Tuning a nanobody against a KTSC domain protein

The starting design is a nanobody set against a KTSC domain-containing protein from Pectobacteriaceae. Its CDR1 and CDR2 loops meet a helix near the target's N-terminus, while CDR3 reaches across to a second helical patch and a nearby loop. Every structure and binding effect here comes from computation, with nothing measured.

Target sequence: MSKMNFEQREIRRAMTGRKYVSDINHPAEIAVTVFDVRKAGRGLSVLFHIGQTSDYLGLREFLRRYPHMIED

Starting nanobody: QVQLQQSGGGLVQAGGSLRLSCAASGRTSGIIAVGWFRQAPGKEREFVGGISWRDGSTTYADSVRGRFTISRDDAKATVYLQMNSLKPEDTAVYYCATLLFERVNGYLTLTRIWGQGTQVTVSS

Predicted starting complex, target first:
Amino acid sequence: MSKMNFEQREIRRAMTGRKYVSDINHPAEIAVTVFDVRKAGRGLSVLFHIGQTSDYLGLREFLRRYPHMIED
Amino acid sequence: QVQLQQSGGGLVQAGGSLRLSCAASGRTSGIIAVGWFRQAPGKEREFVGGISWRDGSTTYADSVRGRFTISRDDAKATVYLQMNSLKPEDTAVYYCATLLFERVNGYLTLTRIWGQGTQVTVSS
């Protein structure tokens, strides 16, 4: 399967299933839930659920947009 | 701010064993994985093996599988590399590295921190 290296696989493991919010103190923001991380070119794409749909962003941009990881 | 202090290493005859340690200090709560790497003279740094912080699962490069074992002690925040059946080809500087989430200027950042390195020399 994947051409992901050890670190990329551990990033996927750490992020998948976790919720992220853009501002923990801003009541209008929705939590997104990461469901996968995939190799995309030289980097990683984070795939997430938002509302009733899904979207994706590069890893750096995702963490910039949704900087607050929710611990369960 | 995480620091990695390595210990172990040294000179050993072929067939011998060594145990390397990588002790993490500082804010270790964001660690997601620890990897071991090595660099022999004139070669690029190569992956040796790693351990997931979440469930303790391990991965090894083919060249060391069956001879090297990675373990951890959560209470000490320390990762070990047990090296058995050492060969002259294992001679290198060994580095541990941690992969962790940390917050920098309000943003969540994925950061890699390296240990200082330790020399392992295997004589024939």

Numbering runs sequentially along each chain, without an antibody scheme. Mutations are always in the nanobody, and each design is built on and compared with the incumbent, the best design so far.

What does R54E do in CDR2, where Arg54 sits near the target's like-charged Arg18? Prediction: The mutation is tolerated, with no real gain. Glu54 rests against the target's Arg13, and removing the apparent repulsion seems to matter little. The starting design remains the incumbent.

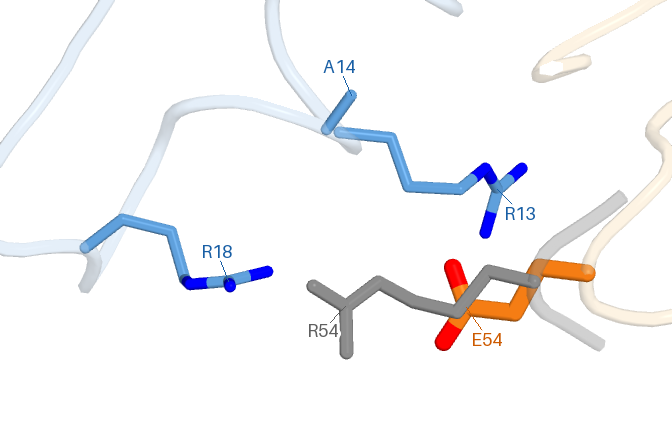
R54E beside target Arg13, Ala14 and Arg18, with the old side chain gray, the new one orange and target residues blue. Each close-up shows one of several predicted models, with close polar atoms joined by dashes; the text goes by what most predictions agree on, which may be fewer bonds.

How does G50L fare, given that Gly50 in CDR2 only grazes the target's Phe6? Prediction: It is harmful and is dropped. Leu50 reaches the target's Glu10, but the nanobody's Ala33 loses contact with Phe6, suggesting that the added bulk disturbs the fit around that ring.

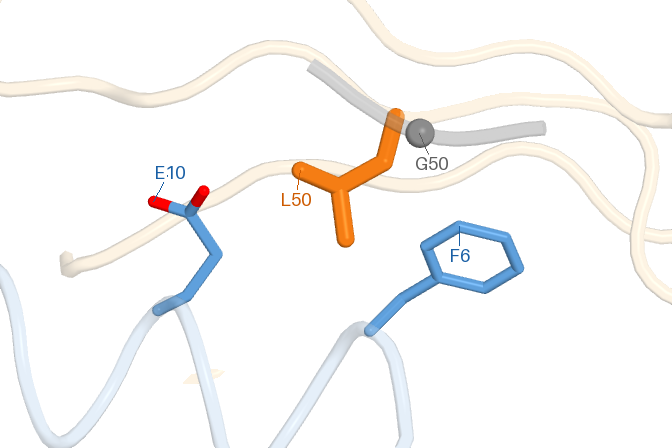
G50L with target Phe6 and Glu10.

What about G50T+L108F, which changes the same glycine along with a CDR3 leucine lying against the target's Leu63? Prediction: The calculation strongly disfavors the pair and finds no reliable binding arrangement. Both side chains grow, so crowding is plausible, but neither can be singled out.

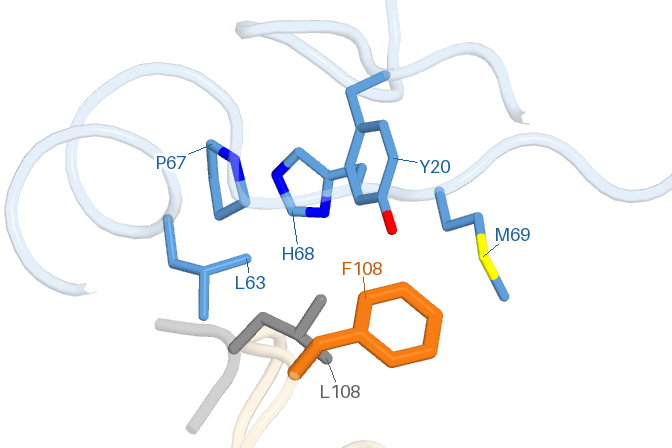
L108F with target Tyr20, Leu63, Pro67, His68 and Met69.

Does V104R+T111V matter, at CDR3 positions with no consistent target contact? Prediction: It is harmless but brings no advantage. The new residues also stay off the target, which probably explains the indifference. The incumbent stands.

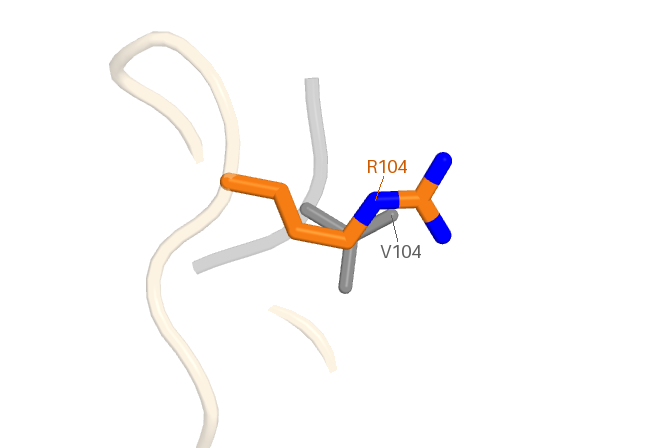
V104R, with no target residue close enough to draw.

What happens with S52V, where Ser52 in CDR2 hydrogen-bonds to the target's Glu10? Prediction: Binding is greatly diminished, and the complex cannot be modelled with confidence. Valine has no side-chain hydrogen-bond donor, so it would probably leave the carboxylate facing a greasy, branched group.

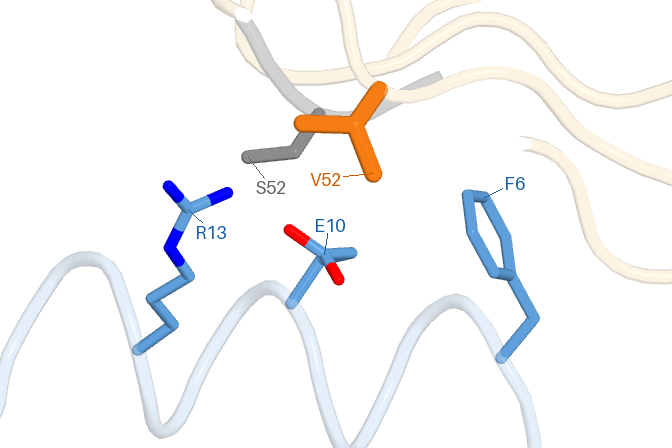
S52V with target Phe6, Glu10 and Arg13.

Next, what of L99R+R103Q in CDR3? Leu99 touches the target's Glu7 and Ile11, and Arg103 hydrogen-bonds to the backbone of its Pro67. Prediction: The pair is tolerated, without displacing the incumbent. Arg99 still touches Ile11, Gln103 makes no lasting contact, and the nanobody's Tyr107 gains a hydrogen bond to the target's Asp23. Gains and losses may cancel.

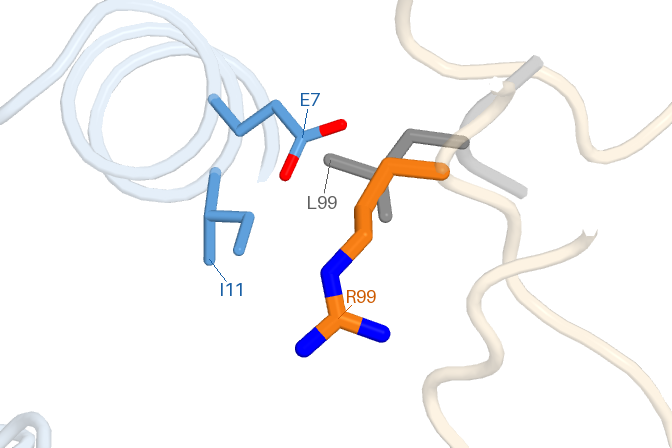
L99R with target Glu7 and Ile11.

How does A33R+L110I turn out? Ala33 in CDR1 nestles against the target's Phe6 and Glu10, while Leu110 in CDR3 meets its Ile11. Prediction: The combination is severely damaging, leaving no trustworthy model of the complex. Arginine may be too large for the alanine's space, though this design cannot separate the mutations.

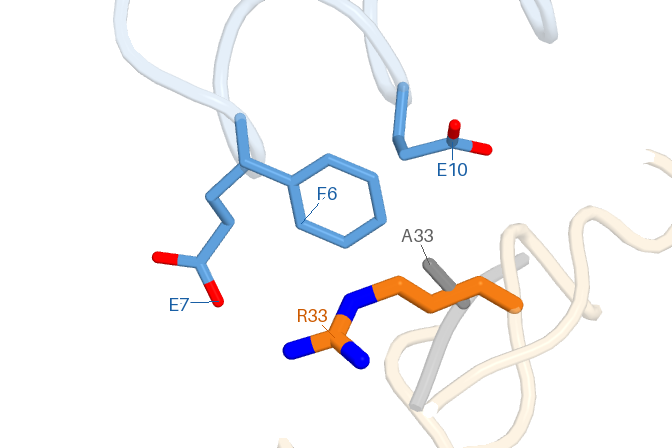
A33R with target Phe6, Glu7 and Glu10.

What does S52N make of the serine's hydrogen bond to the target's Glu10? Prediction: It boosts binding, and this design becomes the incumbent. Asn52 keeps the bond and also lies snugly against the target's Glu10 and Arg13. Taken with the valine result, this suggests that the site wants a donor and rewards a little extra reach.

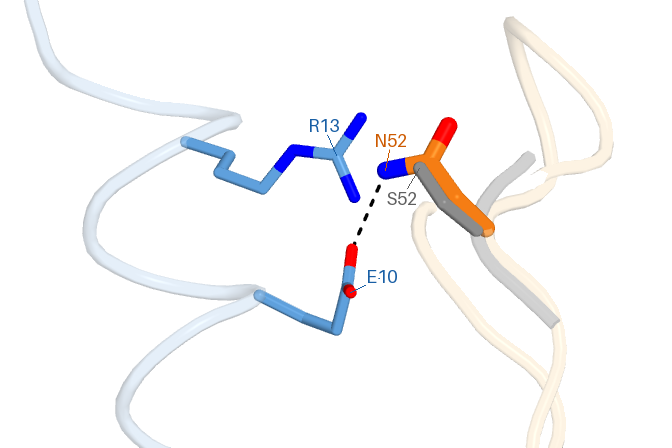
S52N with target Glu10 and Arg13.

What follows from F101N, replacing a CDR3 ring that contacts the target's Met15, Leu63 and Met69? Prediction: The mutation is very harmful, and no dependable placement on the target emerges. A small polar amide is probably a poor substitute for an aromatic ring among these hydrophobic side chains.

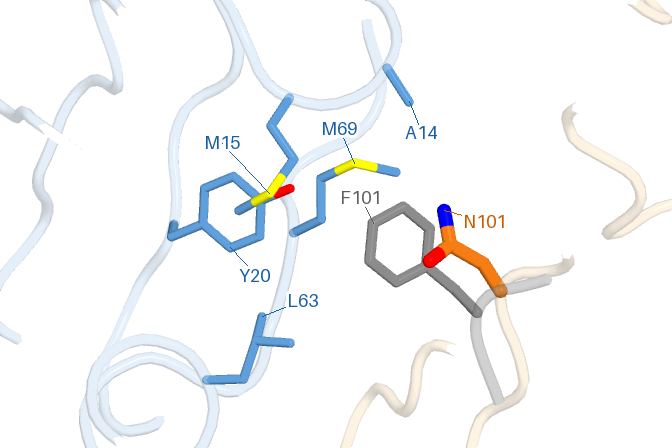
F101N with target Ala14, Met15, Tyr20, Leu63 and Met69.

And V34I+L110H? Val34 in CDR1 just brushes the target's Phe6, and Leu110 rests on its Ile11. Prediction: This pair is heavily disfavored, with the binding geometry left uncertain. Polar histidine may suit the hydrophobic surface badly, but the larger residue at position 34 could also be responsible.

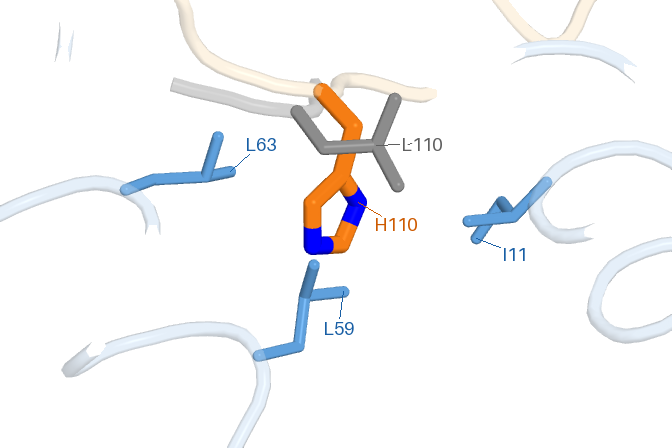
L110H with target Ile11, Leu59 and Leu63.

What does L110I do by itself to that contact with the target's Ile11? Prediction: It is advantageous and joins S52N in the incumbent. Ile110 touches the target's Leu59 and Leu63 as well as Ile11, so its branching apparently fits the patch better. Nearby, the nanobody's Ile32 trades target Ile11 for Glu10, and Phe101 picks up target Ala14. In hindsight, A33R is the likelier culprit in the earlier pair, although that design lacked Asn52.

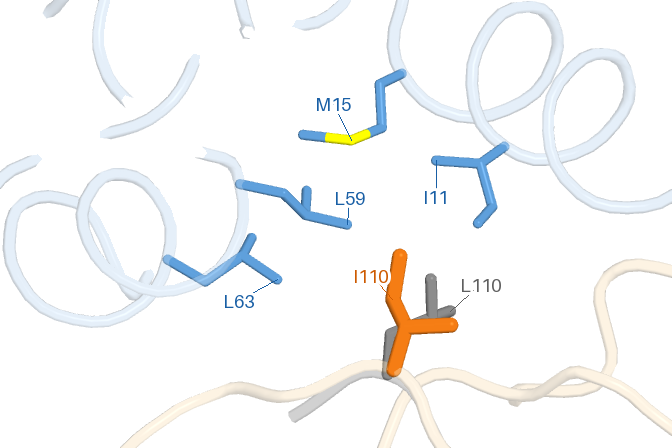
L110I with target Ile11, Met15, Leu59 and Leu63.

Where does D55P+F101V lead? Asp55 in CDR2 forms a salt bridge with the target's Arg13, and Phe101 now lies against its Ala14 and Met69. Prediction: Binding falls sharply, and the calculation cannot settle on a convincing complex. Losing the charge, the ring or both could account for it.

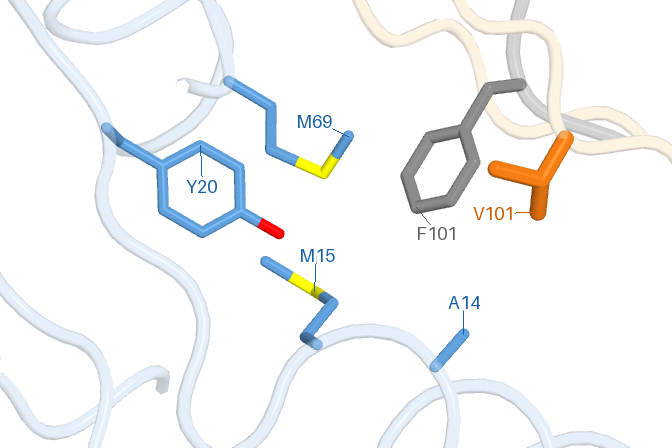
F101V with target Ala14, Met15, Tyr20 and Met69.

Does A33S change anything where alanine meets the target's Phe6 and Glu10? Prediction: It is harmless, with no clear benefit, and the incumbent stays. Ser33 keeps the same contacts, presumably because it is nearly as small.

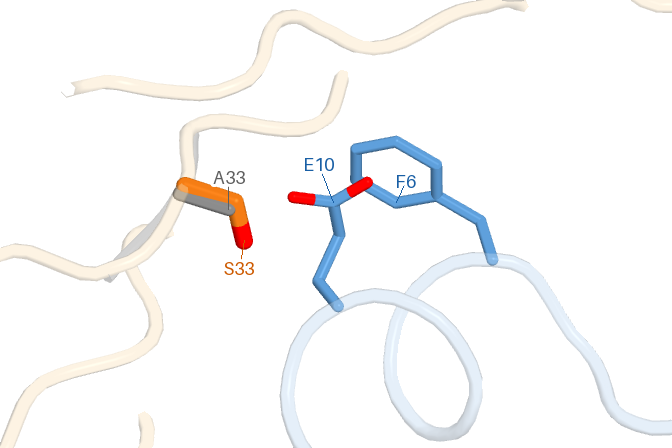
A33S with target Phe6 and Glu10.

What about A33S+N105G, pairing that mutation beside the target's Phe6 and Glu10 with one at a CDR3 asparagine that has no regular target contact? Prediction: The pair is helpful, and both mutations enter the incumbent. Ser33 holds the same contacts and Gly105 gains none. Since A33S alone was neutral, the benefit seems to need N105G, alone or in combination. The contacts do not explain it, though glycine might ease the loop's conformation.

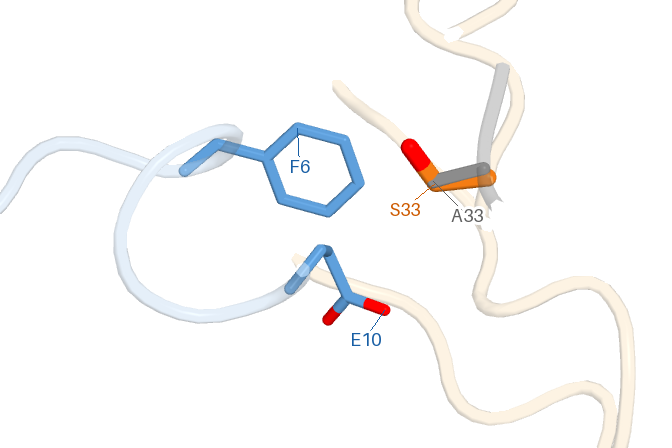
A33S with target Phe6 and Glu10.

How does D55P fare alone, replacing the aspartate paired with the target's Arg13? Prediction: It diminishes binding and is set aside. Pro55 makes no stable contact, the nanobody's Ser57 loses its hydrogen bond to Arg13, and Arg54 is no longer near the target's Arg18. Proline removes the charge and may reshape the loop. The loss is milder than with D55P+F101V, hinting that the valine added harm.

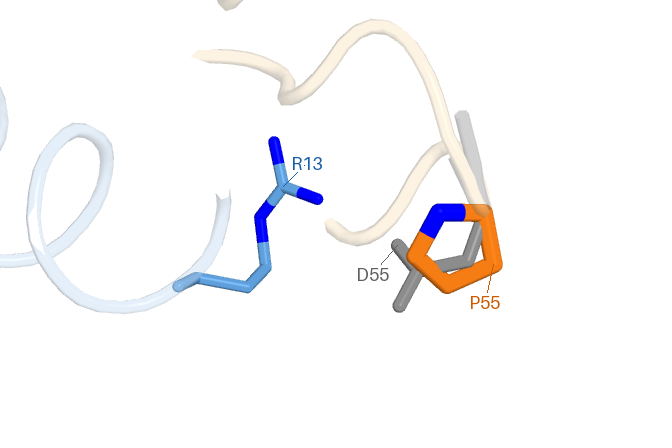
D55P with target Arg13.

What is the effect of L100R, at a CDR3 residue that makes no sustained contact with the target? Prediction: It is tolerated and leaves the incumbent in place. Arg100 does not engage the target either, so its charge probably has little to act on.

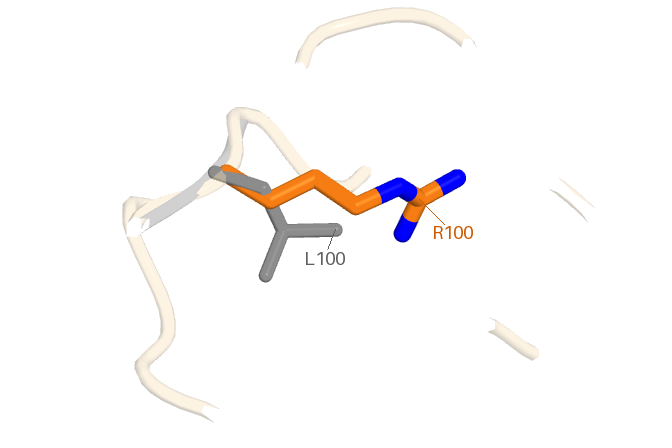
L100R, with no target residue near enough to show.

What does G50V do to the glycine at the edge of the target's Phe6? Prediction: It is highly damaging. Val50 only skims the target's Glu10, the nanobody's Ser33 and Thr59 lose Phe6, and Asn52 loses its close fit against Glu10. Arg54 gains hydrogen bonds to the target backbone at Arg13, Ala14 and Thr16, but these do not compensate. As with leucine, a side chain here seems to push the interface out of register.

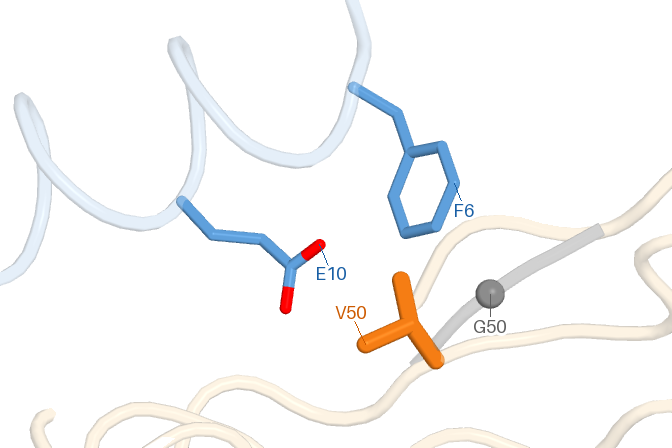
G50V with target Phe6 and Glu10.

The best design overall carries A33S+S52N+N105G+L110I. It is predicted to bind far better than the starting nanobody, and its interface is modelled with confidence.

Final nanobody: QVQLQQSGGGLVQAGGSLRLSCAASGRTSGIISVGWFRQAPGKEREFVGGINWRDGSTTYADSVRGRFTISRDDAKATVYLQMNSLKPEDTAVYYCATLLFERVGGYLTITRIWGQGTQVTVSS

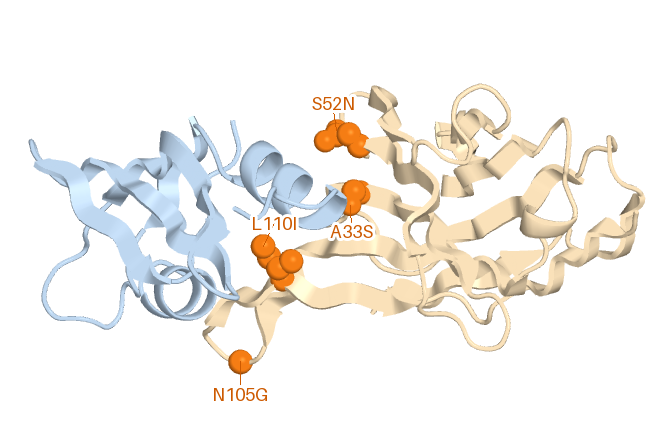
The final complex, with the target pale blue, the nanobody pale orange and side chains that differ from the start as orange spheres.

So what does this target want? Along its N-terminal helix, the predictions favor room for Phe6 and polar partners for Glu10 and Arg13. In the nanobody, that means glycine at 50, a small alanine or serine at 33, a hydrogen-bond donor at 52, preferably asparagine, and aspartate at 55 for the salt bridge. Across the target's hydrophobic surface of Ile11, Met15, Leu59, Leu63 and Met69, they favor phenylalanine at nanobody position 101 and isoleucine at 110. Leu108 against target Leu63 and Arg112 paired with target Glu7 also persist, though neither is tested alone.

Nanobody positions 54, 100, 104 and 111 appear permissive, and glycine at 105 is favored alongside Ser33. The calculations argue against bulk at 50 and probably 33, valine at 52, proline at 55, and giving up the aromatic ring at 101.